# Side-chain swaps in a minibinder against a DUF2188 domain-containing protein

The target was a DUF2188 domain-containing protein from Halieaceae.

Target sequence: MTDVYVVRNQLGHYWGKGKAWADGSDPRSVARFRHEDEAVNTLFELSSRDIELRGEVLAVTLSERGEPQVTPSDHPLPQEPEEDDEDAAAASGEDALSS

Starting binder sequence: SNYARNFYEAVEEAGRLFPEIREELERLRREFESAGSLRERIKAATEGATLLILYTGDYSLRDNLDKIMRKLERAPDSIYLLPLLMKYIVRRAQ

Here is the predicted structure of the unmutated complex.
Amino acid sequence: MTDVYVVRNQLGHYWGKGKAWADGSDPRSVARFRHEDEAVNTLFELSSRDIELRGEVLAVTLSERGEPQVTPSDHPLPQEPEEDDEDAAAASGEDALSS
Amino acid sequence: SNYARNFYEAVEEAGRLFPEIREELERLRREFESAGSLRERIKAATEGATLLILYTGDYSLRDNLDKIMRKLERAPDSIYLLPLLMKYIVRRAQ
């Protein structure tokens, strides 16, 4: 089996291994699912948390190095807070849902 | 775009796996195909997902359907999630 499944959103970002969206420039950061059912369930969970998500499950081939062959997105990832988040730590907006 | 193809595939797959409800699935396919509005297509696909949950008895998927329906109230272009849920139900039943 040479295909794996990935979840891609409306901005061309891929659901990443770190439970955050990745732009696909480093395929190693993209979560890959051996079975389509796993990817579909992930899409349902993400969609329930994000009204703006319009996602899809894609079958992609693995490269010679065993990484998913994905198309990097030109759309920038949301910028994470750069400053100390002392007050925000209590509220924890660190994993803001991608738009 | 391809959500309609996914719906038709799900109905066909379900009909092969569950011959007892094939006629009802085919009625839903015709309603979906002949629908005059996105709302009517959502209704037919929702009925399809509901039918499959009820027939397979996999009620754990009812929460997923409810979440999809709530999203569709605010984002009707999320209709593609209904055929995906239907395919997921069929695969789990195999």

All structures were computed, and every effect on binding is a prediction, not a measurement.

## Trial 1. Position 71

The first swap put histidine in place of Lys71, in binder helix 4. The lysine lay against target Ser47 and Ile51 and hydrogen-bonded to the backbone of Asp50 and Leu53. The resulting complex was predicted to be looser than that of the starting design, which was retained. The variant could not be placed reliably on the target. Histidine, shorter and mostly neutral, probably could not reach several backbone carbonyls as a lysine amino group can.

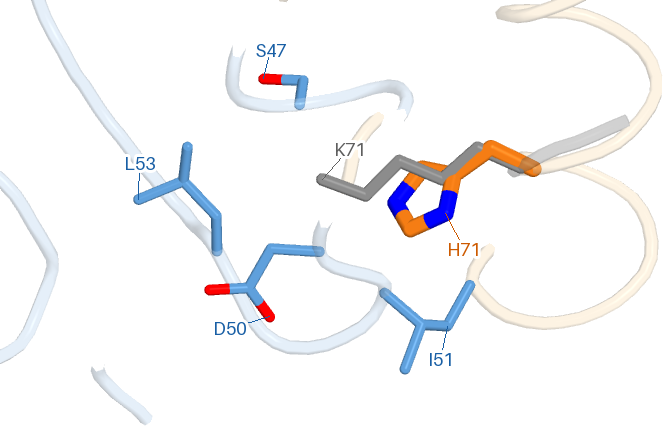
Histidine (orange) in place of Lys71 (gray), overlaid on the earlier pose, with target Ser47, Asp50, Ile51 and Leu53 in blue. These views use one predicted model apiece and draw its polar contacts as dashes; only those that persist from model to model count as bonds in the text.

## Trial 2. Positions 19 and 23

The binder received glycine in place of Pro19, in a loop, and arginine in place of Glu23, in helix 2. Neither original residue touched the target consistently. When evaluated, the pair helped predicted binding, and both swaps were carried forward in the best design so far. The new residues also made no lasting target contact, so the contacts did not explain the gain, and neither swap could be credited alone.

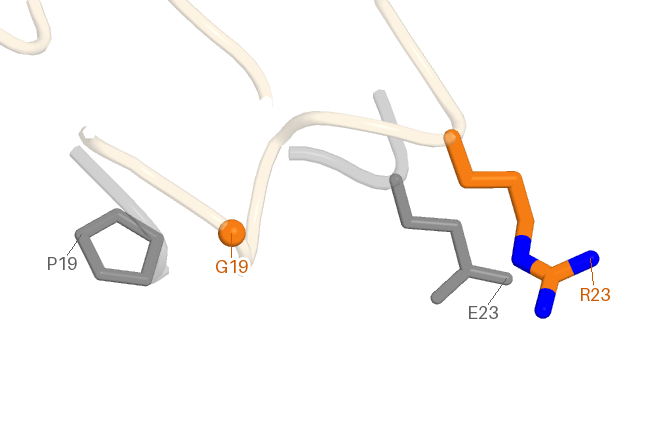
Glycine in place of Pro19 and arginine in place of Glu23, with no target residue near enough to draw.

## Trial 3. Positions 84 and 85

Binder helix 5 received valine in place of Leu84 and proline in place of Leu85. Both leucines rested on target Phe44. With these swaps, the binder ranked far below the best design so far in predicted binding. No dependable bound arrangement emerged. Proline probably distorted the helix and valine may have covered Phe44 less well, but this trial did not separate their effects.

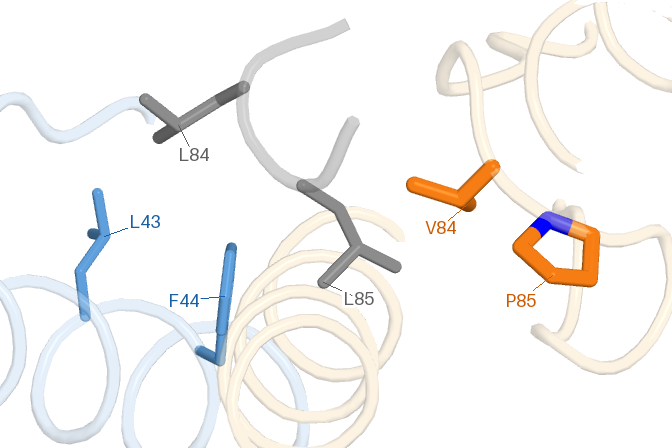
Valine in place of Leu84 and proline in place of Leu85, overlaid on the earlier pose beside target Leu43 and Phe44.

## Trial 4. Position 74

Isoleucine was tried in place of Arg74, a binder helix 4 residue that leaned on target Ile51. Adding this swap was expected to weaken binding. Ile74 still met Ile51, suggesting that arginine offered more than nonpolar contact. Its positive charge may have suited a target loop containing Asp50 and Glu52.

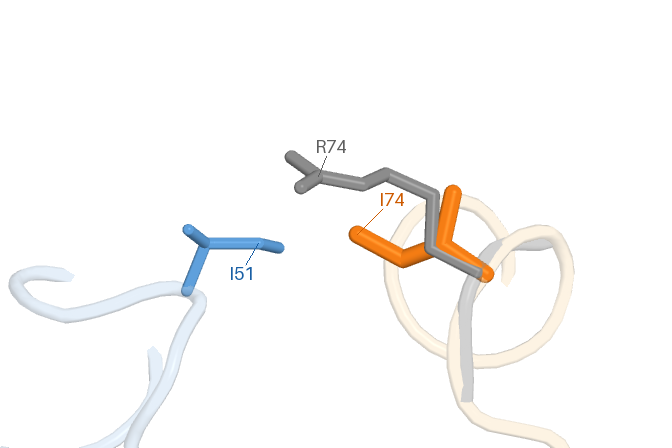
Isoleucine in place of Arg74 beside target Ile51, with the old binder overlaid on the new pose.

## Trial 5. Position 80

This trial put isoleucine in place of Tyr80, in binder helix 5. The tyrosine lay over target Arg54 and Gly55 and hydrogen-bonded to the Gly55 backbone. The comparison gave a large predicted advantage to the best design so far. The variant's position on the target was uncertain. Isoleucine lacks both the flat ring and the hydroxyl that probably fitted tyrosine to this loop.

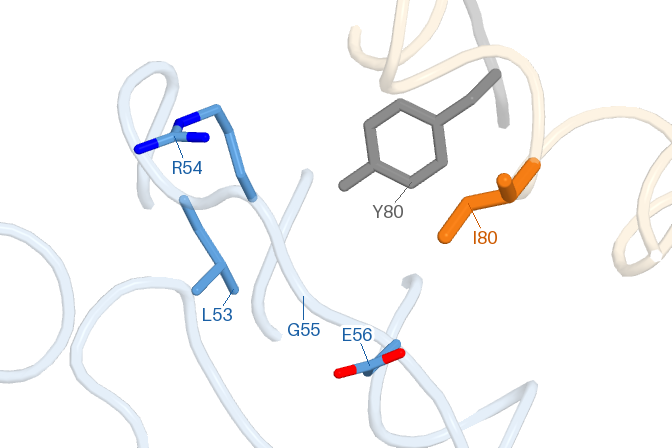
Isoleucine in place of Tyr80, with target Leu53, Arg54, Gly55 and Glu56.

## Trial 6. Position 92

Valine was introduced in place of Arg92, which sat in binder helix 5 without persistent target contact. Predicted binding after the swap was reduced. Val92 did not engage the target either, leaving the result unexplained by contacts. Valine's lower helix propensity, or the loss of positive charge near an acidic target, may have contributed.

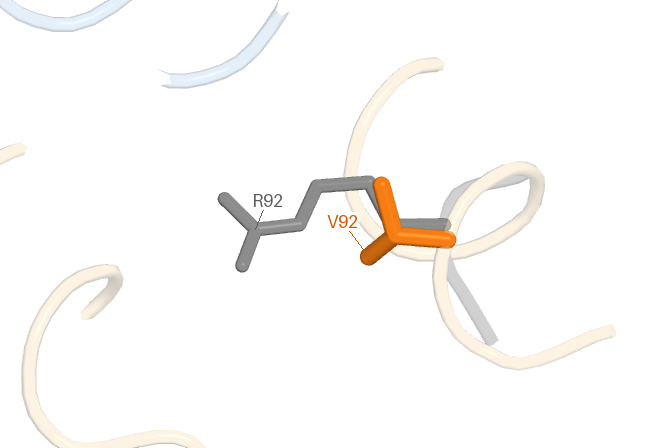
Valine in place of Arg92, with the old binder overlaid on the new pose and no target residue near enough to draw.

## Trial 7. Position 84

Valine in place of binder Leu84, which contacted target Phe44, was next tested alone. The complex was predicted to be looser than with the best design so far. Val84 still reached Phe44, but its shorter, β-branched side chain probably fitted the ring or the helix less well. The larger loss in trial 3 suggested that Pro85 had done additional harm.

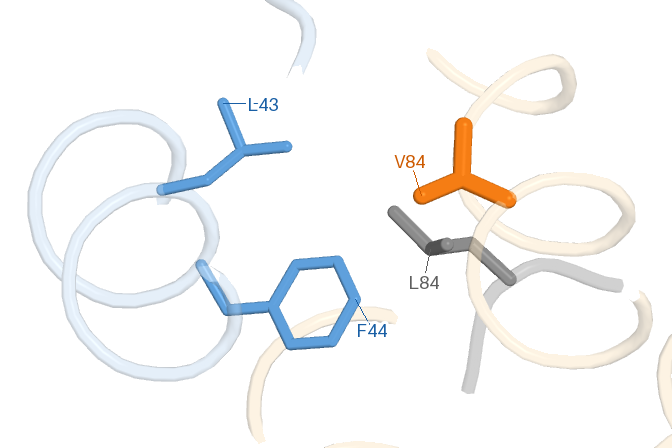
Valine in place of Leu84, with target Leu43 and Phe44.

## Trial 8. Position 71

Histidine in place of Lys71 recurred, now in the binder carrying Gly19 and Arg23. Here the lysine hydrogen-bonded to the backbone of target Ser47, Asp50 and Leu53 and lay along Ser47 and Ile51. On evaluation, the swap severely hurt predicted binding. Again no reliable complex was obtained, consistent with a need for lysine's reach and hydrogen-bond donors where the target helix gives way to a loop.

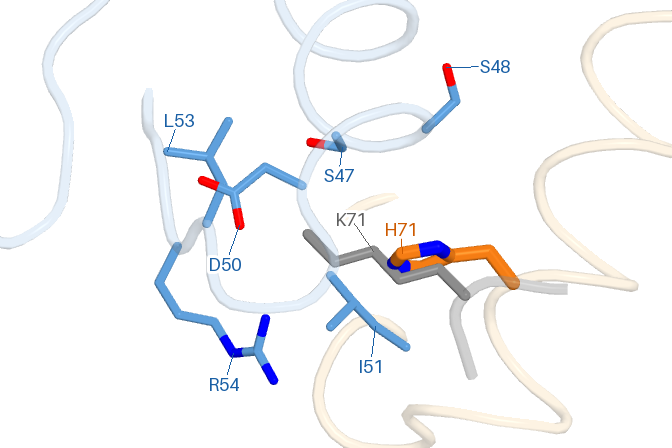
Histidine in place of Lys71, with target Ser47, Ser48, Asp50, Ile51, Leu53 and Arg54.

## Trial 9. Position 61

Binder helix 4 received methionine in place of Leu61, which had no regular contact with the target. In predicted binding, the variant ranked alongside the best design so far, and it was not adopted. Met61 grazed target Asn41, while binder Tyr88 gained contact with target Glu36 and a hydrogen bond to the Asp37 backbone. These additions at the edge of the interface apparently brought no net benefit.

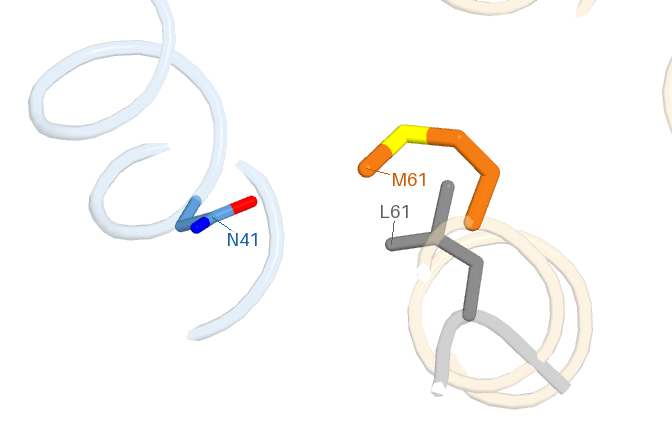
Methionine in place of Leu61, with target Asn41.

## Trial 10. Positions 67 and 81

This trial combined arginine in place of Lys67 with tyrosine in place of Leu81. Binder Lys67 formed a salt bridge with target Glu45 and touched Ser48, while binder Leu81 sat against target Leu43 and Phe44. Adding the pair was expected to make binding much weaker. No trustworthy placement was found. Tyrosine may have crowded a site suited to leucine, although an effect of Arg67 could not be excluded.

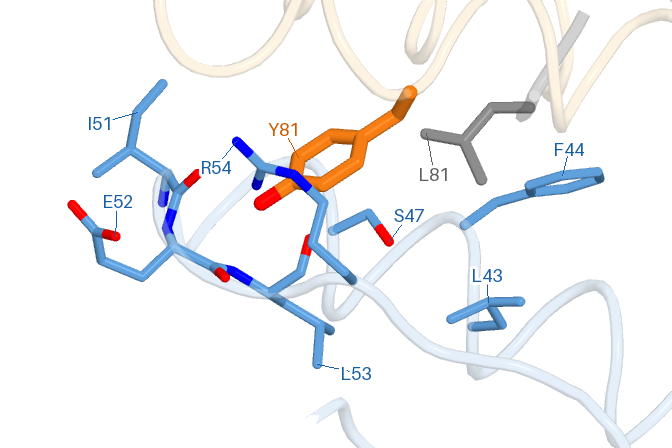
Tyrosine in place of Leu81, overlaid on the earlier pose, with target residues including Leu43, Phe44 and Ser47.

## Trial 11. Position 77

Methionine was put in place of Asp77, a binder loop residue that lay against target Arg54 and formed a salt bridge with it. The predicted advantage went to the best design so far. Met77 made a backbone hydrogen bond with Arg54, but the salt bridge was gone, as was that between binder Lys67 and target Glu45. The hydrogen bond probably could not replace the charge pairing.

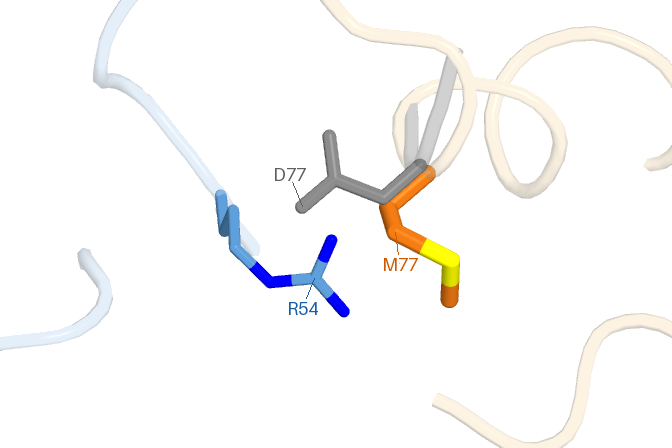
Methionine in place of Asp77, with target Arg54.

## Trial 12. Positions 67 and 80

The binder received histidine in place of Lys67 and aspartate in place of Tyr80. The lysine had engaged target Glu45 and Ser48, and the tyrosine Arg54 and Gly55. Computed binding after these swaps was sharply reduced. The bound geometry was too uncertain to assign contacts. Loss of the tyrosine ring was a plausible cause, given trial 5, but His67 may have added to it.

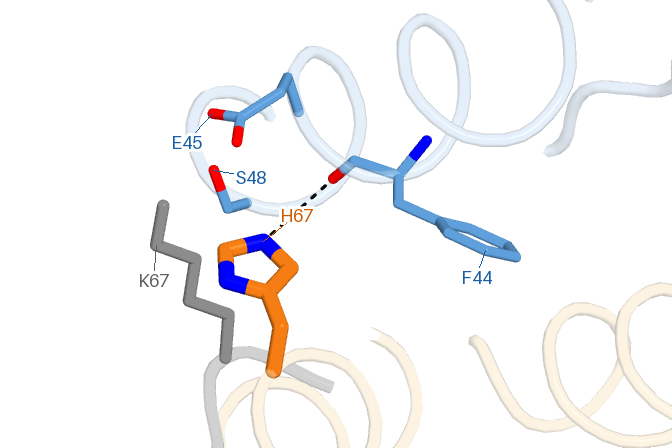
Histidine in place of Lys67, with target Phe44, Glu45 and Ser48.

## Trial 13. Position 74

Aspartate was tested in place of binder Arg74, which rested on target Ile51. The complex was predicted to be far looser than with the best design so far. Asp74 only brushed Ile51, although binder Tyr80 gained a hydrogen bond to the target Leu53 backbone. Aspartate fared worse than isoleucine had, perhaps because it both gave up packing and brought negative charge toward an acidic stretch.

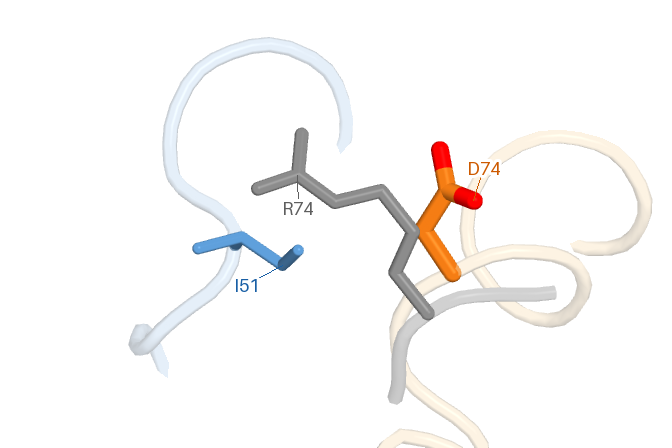
Aspartate in place of Arg74, with target Ile51.

## Trial 14. Positions 68 and 80

This trial paired threonine in place of Ile68 with leucine in place of Tyr80. Binder Ile68 contacted target Phe44, and binder Tyr80 covered target Arg54 and Gly55. With both swaps, the binder was predicted to rank far below the best design so far. No convincing binding mode resulted. Threonine may have thinned the nonpolar cover of Phe44, but its effect was not isolated, and every variant lacking Tyr80 had fared similarly.

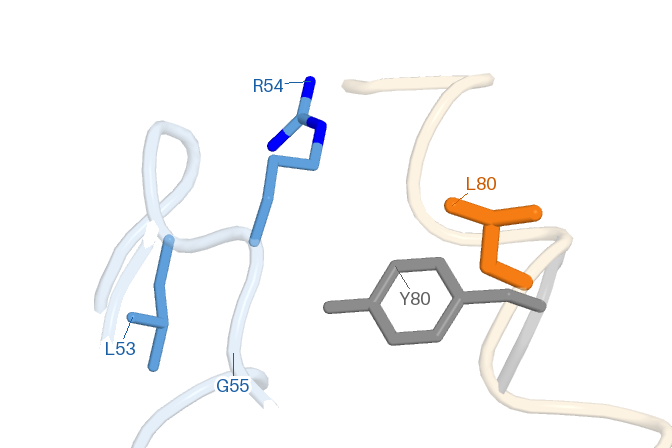
Leucine in place of Tyr80, overlaid on the earlier pose, with target Leu53, Arg54 and Gly55.

## Trial 15. Position 78

Aspartate was introduced in place of Ser78, a binder loop residue in glancing contact with target Leu53 and Arg54. Adding the swap was expected to weaken binding. Asp78 formed a salt bridge with Arg54, while binder Asp77 exchanged its own bridge for a backbone hydrogen bond. The second carboxylate thus seemed to compete with the first for the same arginine.

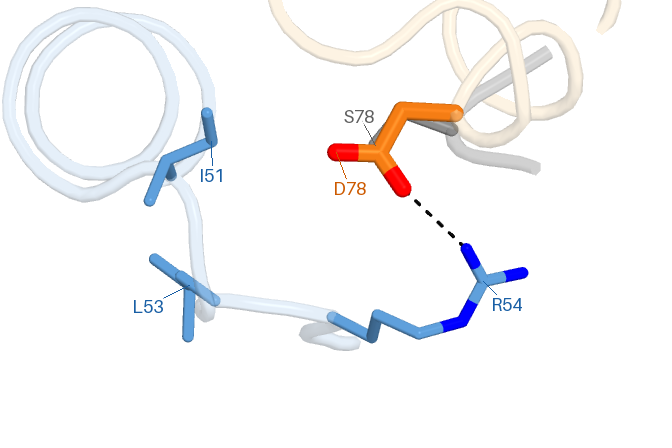
Aspartate in place of Ser78, with target Ile51, Leu53 and Arg54.

## Trial 16. Position 81

Binder helix 5 received isoleucine in place of Leu81, which nestled against target Leu43 and Phe44. The computed comparison favored the best design so far. Ile81 kept both contacts, and it and binder Ile68 now reached target Ser47. However, binder Lys67 lost its salt bridge to target Glu45, and binder Tyr88 lost contact with target Val40. Branching nearer the backbone may have shifted how the helices were seated.

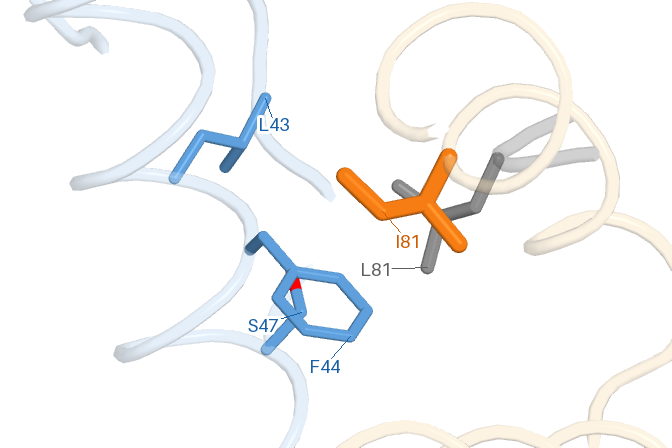
Isoleucine in place of Leu81, with target Leu43, Phe44 and Ser47.

## Trial 17. Position 64

Glutamine was tried in place of Asn64, a binder helix 4 residue that bordered target Phe44. Predicted binding after the swap was greatly improved, and the variant became the best design so far. Gln64 still contacted Phe44, while binder Tyr80 gained a hydrogen bond to the target Leu53 backbone and binder Leu81 reached target Ser47. The extra methylene may have let the interface settle more closely. Similar gains had appeared in trials 13 and 16, however, so those contacts alone did not explain the improvement.

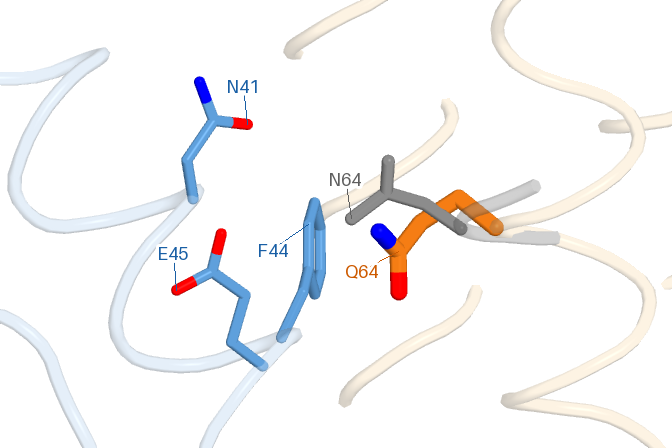
Glutamine in place of Asn64, with target Asn41, Phe44 and Glu45.

## Trial 18. Positions 64 and 75

The binder received leucine in place of Gln64, which touched target Phe44, and arginine in place of Ala75, a loop residue against target Ile51. When evaluated, the pair hurt predicted binding. Both contacts persisted, and Arg75 added a salt bridge to target Glu52. Target Arg54 gained a backbone hydrogen bond with binder Asp77 and no longer lay near the like charge of binder Lys71. These seemingly favorable changes did not account for the loss, which could not be assigned to either swap.

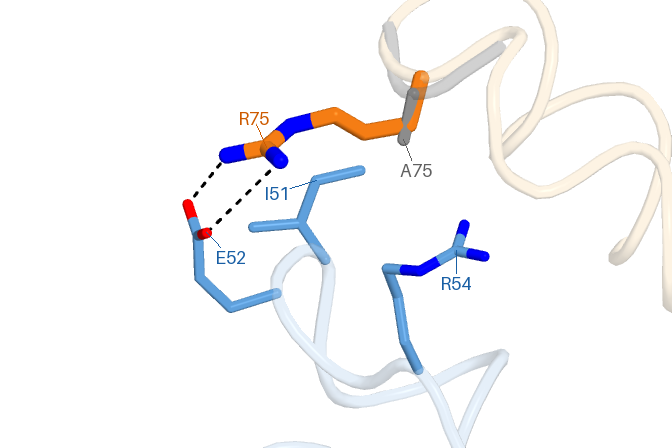
Arginine in place of Ala75, with target Ile51, Glu52 and Arg54.

## Trial 19. Position 77

Asparagine was put in place of binder Asp77, the salt-bridge partner of target Arg54. The variant was predicted to rank below the best design so far. Asn77 still lay against Arg54, without the bridge. Binder Lys71 and Tyr80 lost their hydrogen bonds to the backbone of target Ser47 and Leu53, respectively, although Lys71 was also no longer close to Arg54. Because asparagine nearly matches aspartate in shape, the result pointed to a need for negative charge, as in trial 11.

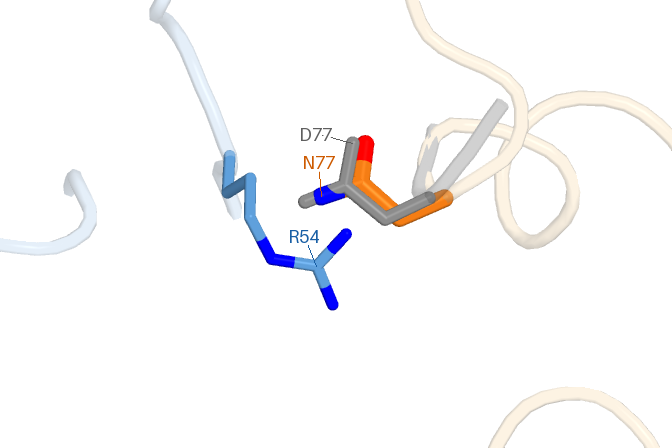
Asparagine in place of Asp77, with target Arg54.

## Final design and target preferences

The best design overall came from trial 17. It carried glycine in place of Pro19, arginine in place of Glu23 and glutamine in place of Asn64. Its interface was modeled with confidence, and its predicted binding was far better than that of the starting design.

Final binder sequence: SNYARNFYEAVEEAGRLFGEIRRELERLRREFESAGSLRERIKAATEGATLLILYTGDYSLRDQLDKIMRKLERAPDSIYLLPLLMKYIVRRAQ

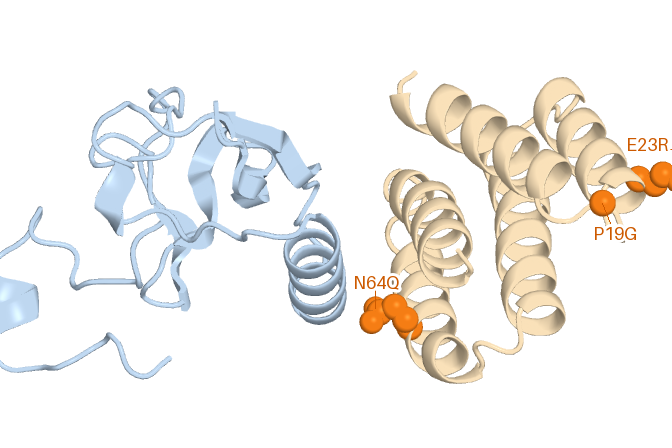
The final complex, with the target pale blue, the binder pale orange and side chains that differ from the start as orange spheres.

The predictions favored a largely nonpolar cradle for target Phe44, formed by binder Gln64, Ile68, Leu81, Leu84 and Leu85. Shape mattered here: glutamine surpassed asparagine at 64, and leucine surpassed isoleucine at 81 and valine at 84.

At the adjoining target loop, they favored a binder lysine at 71 and tyrosine at 80 for hydrogen bonds to the backbone, and an aspartate at 77 to pair with target Arg54. Arginine was preferred at binder positions 74 and 92, although neither was among the final contacts. Binder Tyr88 and Arg91, which met target Asp37, Asn41 and Glu36, were never varied, and binder Lys67 and Ala75 were never varied alone.

The predictions weighed most heavily against replacing binder Lys71 or Tyr80, placing an acid at 74 and, probably, putting proline in helix 5. They also disfavored removing the charge at 77 or adding a competing acid at 78.